# Varying a nanobody against a DUF4920 domain-containing protein

The target is a DUF4920 domain-containing protein from Sphingobacteriaceae: MKRLFIFLFFLMAILHTGIAQERKAPQSAKVGVNYGQTIENKPAITVKKLESSLNTSGNFSGKVTGKVASVCKMSGCYLTLQNESGDNPIMVRFADDYTVPADLIGKNVVVQGTATVRNKENKETKQLQKAITMIADGVLVIQ

The starting nanobody, numbered sequentially along its chain: EVQLVESGGGVVQPGGSLRLSCVASRIDVELYPMAWYRQTPGNQRDWLATILKKGSTKYADSVKGRFTVSRDNAKNTVYLQMNSLRPEDTALYYCRDEIDDYWGQGTLVTVSS

All structures and binding outcomes here are a model's predictions, and none has been measured experimentally.

## Step 1

The first replacement is K53→P in the nanobody's CDR2, where K53 hydrogen-bonds through its backbone to target D97. Predicted binding is greatly reduced, and the model cannot place the variant reliably. Proline lacks an amide hydrogen and restricts the backbone, so it probably disrupts the loop's hold on D97.

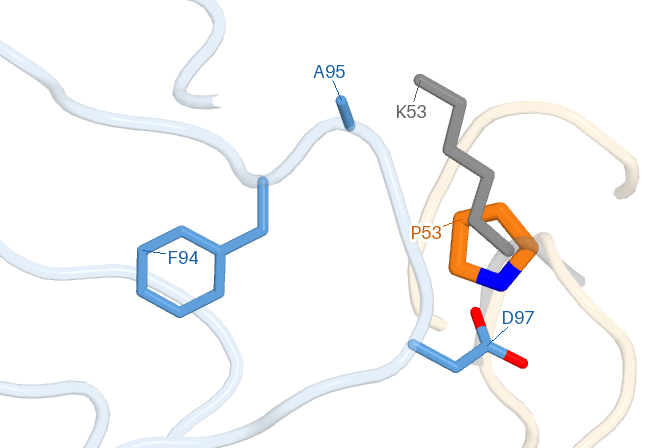
K53→P overlaid on the earlier pose near target F94, A95 and D97, with the old side chain gray, the new one orange and target residues blue. In every panel, a dashed line is a polar contact in that particular model; the discussion ignores those that don't recur across predictions.

## Step 2

L52→V/Y59→H alters two CDR2 residues: L52 rests against target D97 and T99, and Y59 against target E22. The variant underperforms badly in silico, with no dependable binding mode. Both side chains shrink and may lose their reach, but their effects cannot be separated.

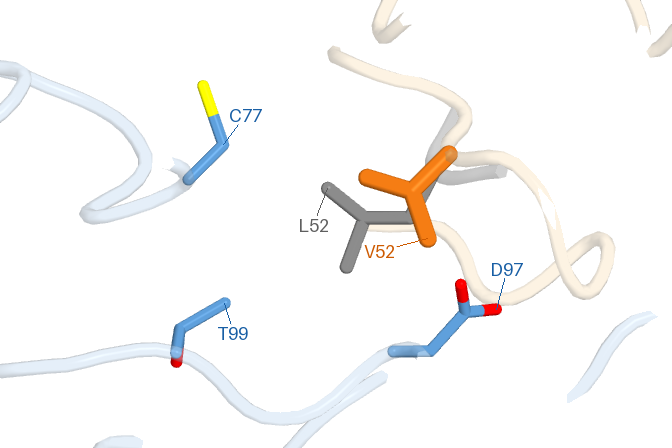
L52→V overlaid on the earlier pose beside target C77, D97 and T99.

## Step 3

Y32→F/K53→P removes the hydroxyl from a CDR1 ring lying against target R93 and puts proline at the backbone contact with target D97. By the model, the variant is far less likely to bind, and its placement is uncertain. Proline did as much alone, so little is learned about phenylalanine.

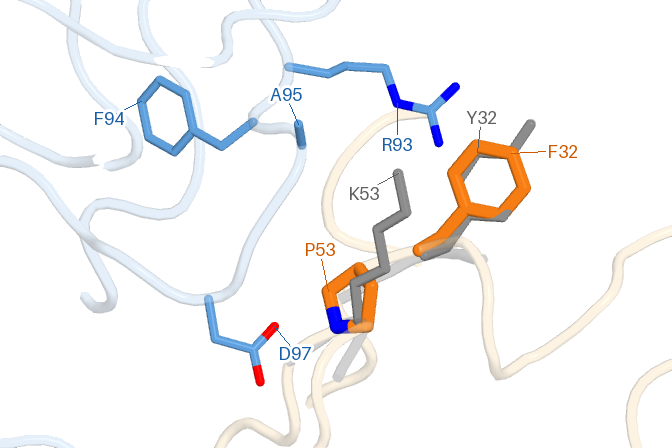
Y32→F/K53→P overlaid on the earlier pose near target R93, F94, A95 and D97.

## Step 4

Y32→E/T57→R replaces the ring against target R93 and a CDR2 threonine whose backbone pairs with those of target Q21 and R23. Predicted binding is improved, and this design becomes the incumbent.

E32 forms a salt bridge with R93. R57 touches target A20 and keeps the backbone bond to R23, but loses the one to Q21. In CDR3, I99 gains contact with target M91, D100 a salt bridge with target K120, and D101 a backbone hydrogen bond to target K123. Pairing an acid with R93 is a plausible source of the gain, though this step alone cannot establish it.

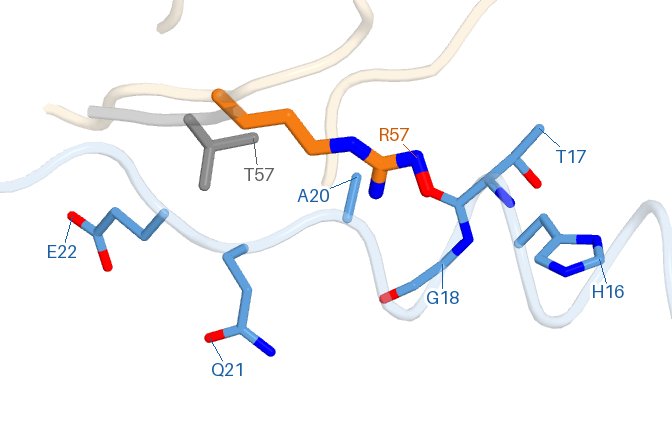
T57→R beside target A20, Q21 and E22.

## Step 5

K53→S/S56→D changes the CDR2 turn. K53 bonds to target D97 through its backbone, while S56, in the starting design, contacts and hydrogen-bonds to both target R23 and D97. The pair falls far below the incumbent in silico and yields no trustworthy pose. A carboxylate beside D97 may be repelled, although the serine could also contribute.

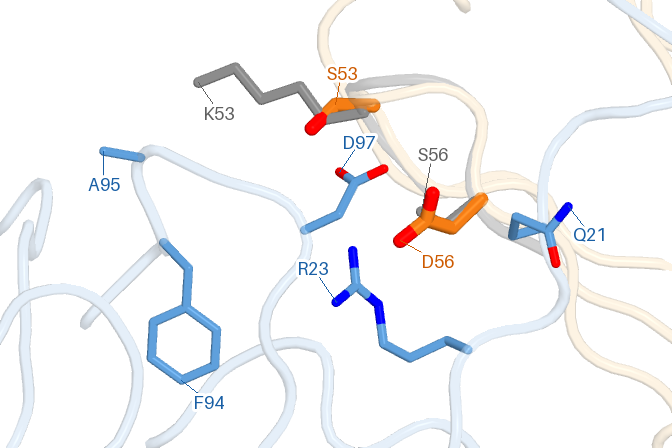
K53→S/S56→D overlaid on the earlier pose near target Q21, R23 and D97.

## Step 6

K53→P is now made in the incumbent, at the same backbone bond to target D97. Predicted binding is again sharply reduced, with no settled placement. The replacements from step 4 apparently cannot offset a proline in this turn.

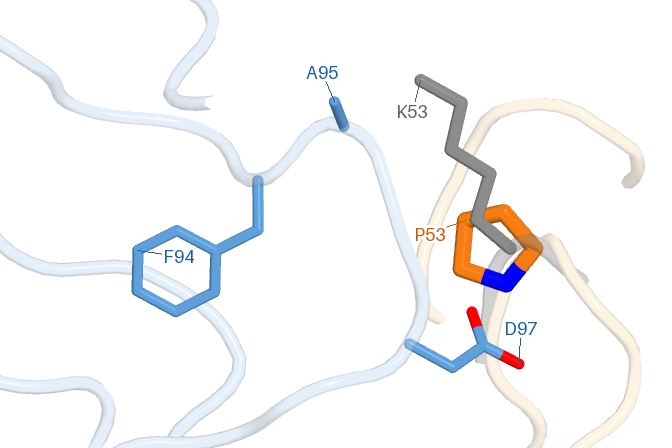
K53→P overlaid on the earlier pose beside target F94, A95 and D97.

## Step 7

L52→M/Y102→F replaces the leucine against target D97 and a CDR3 tyrosine against target K123. The variant is less likely to bind, by the model. M52 touches target C77 as well as D97, and F102 still meets K123. Methionine's flexibility or the missing hydroxyl might be costly, but the contacts do not explain the decline.

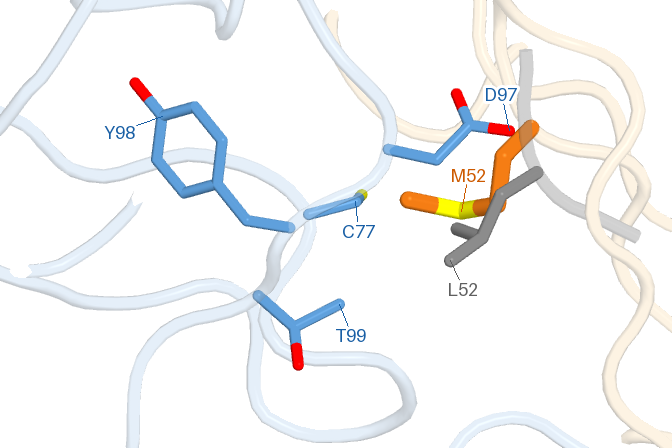
L52→M beside target C77, D97, Y98 and T99.

## Step 8

R57→T restores the original residue where arginine touches target A20 and pairs with the backbone of target R23. The reversion outperforms the incumbent in silico and takes its place.

T57 pairs with the backbones of both Q21 and R23 again and makes a further hydrogen bond to the Q21 backbone. Its branched side chain probably suits this extended, strand-like arrangement. The design now differs from the start only by Y32→E, which therefore accounts for the gain in step 4.

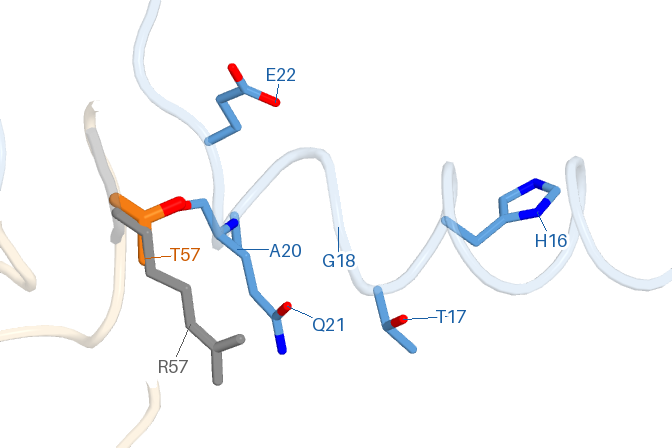
R57→T beside target A20, Q21 and E22.

## Step 9

In K54→S/S56→R, the outgoing lysine lies against target D96 and D97, and the outgoing serine against target R23 and D97. Both hydrogen-bond to D97. Predicted binding is severely reduced, and the model finds no convincing complex. Arginine may crowd and repel R23, while serine at 54 gives up a positive charge near two acids; either could matter.

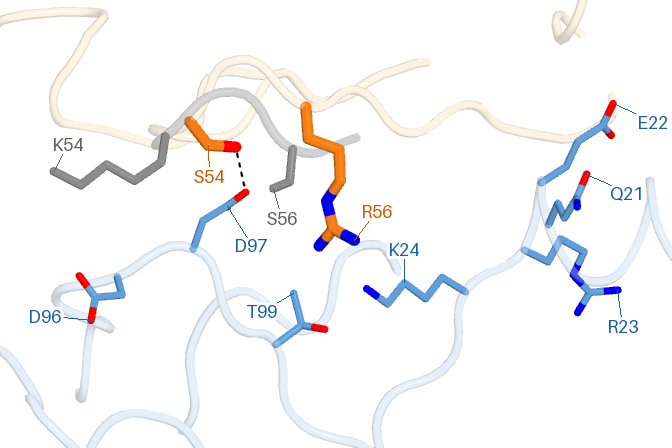
K54→S/S56→R near target R23, D96 and D97.

## Step 10

S56→V/K58→T changes that same serine and a CDR2 lysine that lies along target R23 and S75, hydrogen-bonding to the S75 backbone. By the model, binding becomes much less likely.

V56 keeps the backbone bond to target D97 but loses the side-chain one, and T58 only grazes target E22 and S75. New salt bridges, from K54 to target D96 and from D100 to target R118, do not compensate. The loss of lysine's reach or the added bulk at 56 may be responsible.

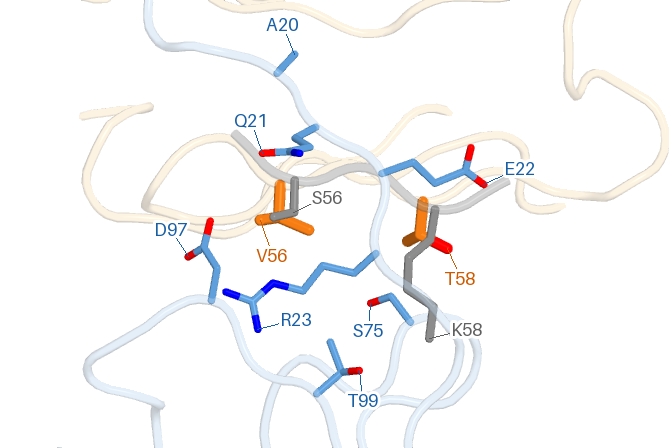
S56→V/K58→T near target E22, R23, S75 and D97.

## Step 11

K53→R/S56→G replaces two residues with backbone bonds to target D97; the serine also bonds to it by its side chain and touches target R23. Predicted binding is improved, and both replacements enter the incumbent.

R53 and G56 retain the backbone bonds, so the serine hydroxyl is dispensable here. Glycine may relax a tight turn, and arginine preserves a positive charge near the target's acids, but neither is tested alone.

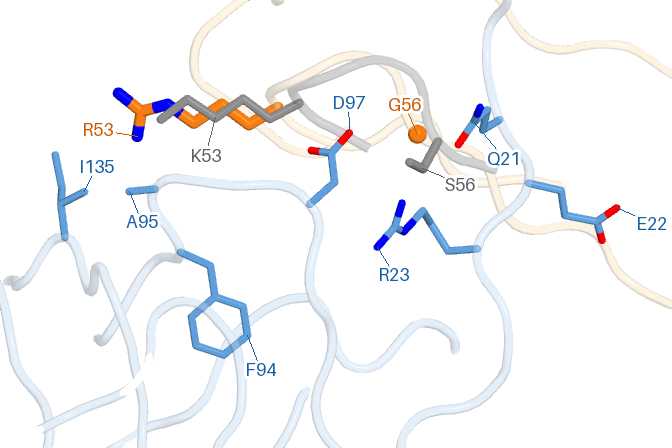
K53→R/S56→G near target R23, F94, A95 and D97.

## Step 12

D100→T removes a CDR3 acid that forms salt bridges with target R93 and R118 and a backbone hydrogen bond to target K123. Predicted binding is essentially unchanged, and the incumbent stays. T100 merely brushes K123. The lost salt bridges seem to contribute little, perhaps because water competes for these charges.

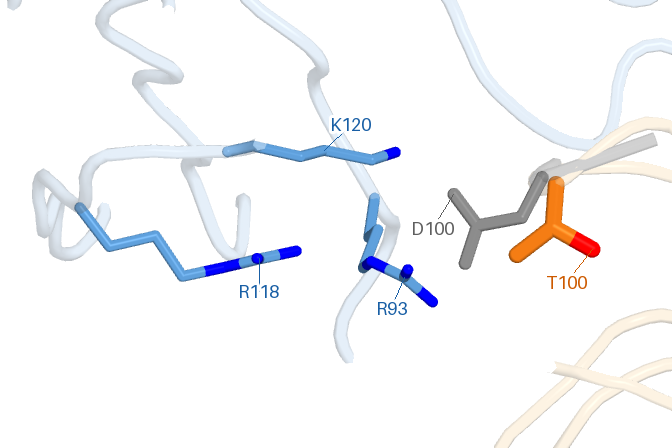
D100→T near target R93, R118 and K120.

## Step 13

L52→Y puts an aromatic ring where leucine meets target D97 and T99. The variant underperforms by a wide margin in silico and cannot be positioned with confidence. The ring is probably too large. Given the earlier valine and methionine variants, each with a second replacement, the site may favor leucine's particular shape.

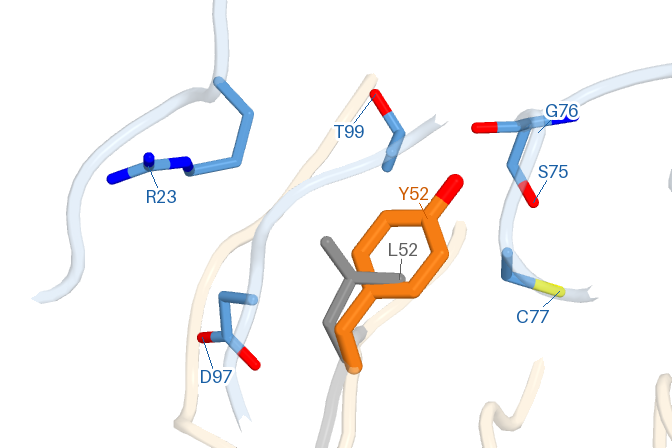
L52→Y overlaid on the earlier pose among target S75, C77, D97 and T99.

## Step 14

E32→D shortens the CDR1 acid paired with target R93. The model finds this design more likely to bind, making it the incumbent. D32 keeps the salt bridge, so no new contact explains the gain. With one fewer rotatable bond, aspartate may lose less freedom on pairing.

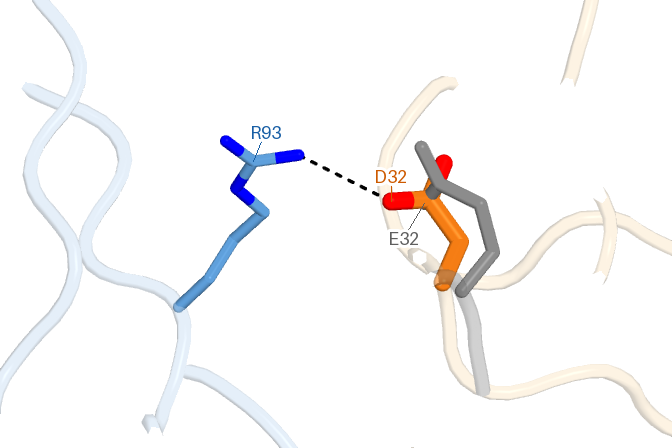
E32→D beside target R93.

## Step 15

T50→Q lengthens a CDR2 residue that sits against target S75. Predicted binding is reduced.

Q50 hydrogen-bonds to S75, but its neighbors rearrange. L52 trades target T99 for R23, while K58 leaves R23 and moves its hydrogen bond from the backbone of S75 to that of target M74. D100 regains a salt bridge with target R93. The longer side chain likely disturbs a fit worth more than the new bonds.

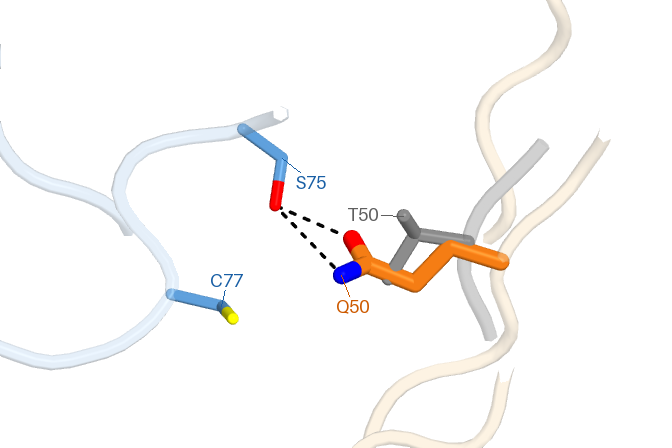
T50→Q beside target S75 and C77.

## Step 16

K54→Y/G55→L replaces the lysine against target D96 and D97 and the adjacent glycine, both of which bond to D97 through the backbone. The variant underperforms the incumbent in silico.

Y54 keeps the lysine's contacts. L55 retains its D97 bond, reaches target G18, I19 and A20, and pairs with the backbone of target Q21. However, L52 loses target T99 and K58 loses target R23. Losing the positive charge or glycine's flexibility may outweigh the extra contact.

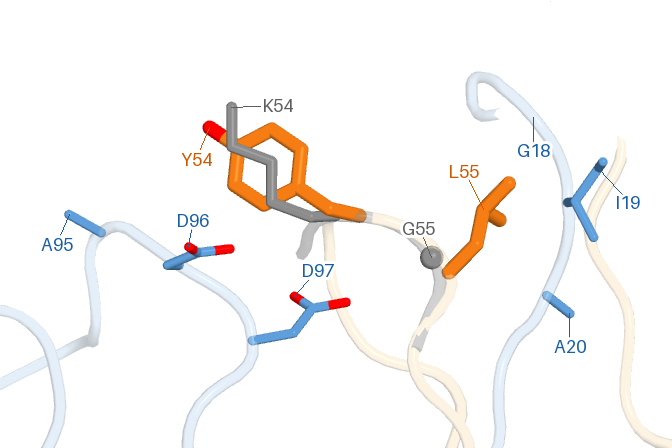
K54→Y/G55→L near target G18, I19, A20, D96 and D97.

## What the target favors

The best design is the incumbent from step 14, carrying Y32→D/K53→R/S56→G. Its modelled interface is confident, and its predicted binding is greatly improved over the start.

Final sequence: EVQLVESGGGVVQPGGSLRLSCVASRIDVELDPMAWYRQTPGNQRDWLATILRKGGTKYADSVKGRFTVSRDNAKNTVYLQMNSLRPEDTALYYCRDEIDDYWGQGTLVTVSS

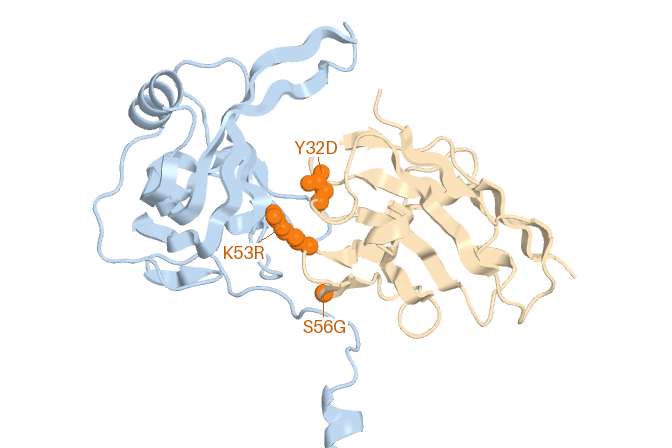
The final complex, with the target pale blue, the nanobody pale orange and side chains that differ from the start as orange spheres.

The predictions favor a CDR2 turn whose backbone, from 53 to 56, hydrogen-bonds to target D97. The best version has basic residues at 53 and 54 and glycines at 55 and 56. Around it, the model prefers compact T50 against target S75, L52 against target C77, D97 and T99, and T57 paired with the backbones of target Q21 and R23. Long K58 reaches target R23, S75 and T99. In CDR1, position 32 favors an acid facing target R93, preferably aspartate.

Other contacts are present but little tested: P33 with target C77, W47 with target M74, Y59 and K64 with target E22, and I99 with target Y78, M91 and R93. The end of CDR3 meets target R118, K120 and K123, though the charge at 100 appears optional.

The predictions argue against proline at 53, tyrosine at 52, glutamine at 50 and arginine at 57. Paired replacements also suggest avoiding bulky or charged residues at 56 and shortening K58. Extra contacts tend not to help when they unsettle the fit of CDR2.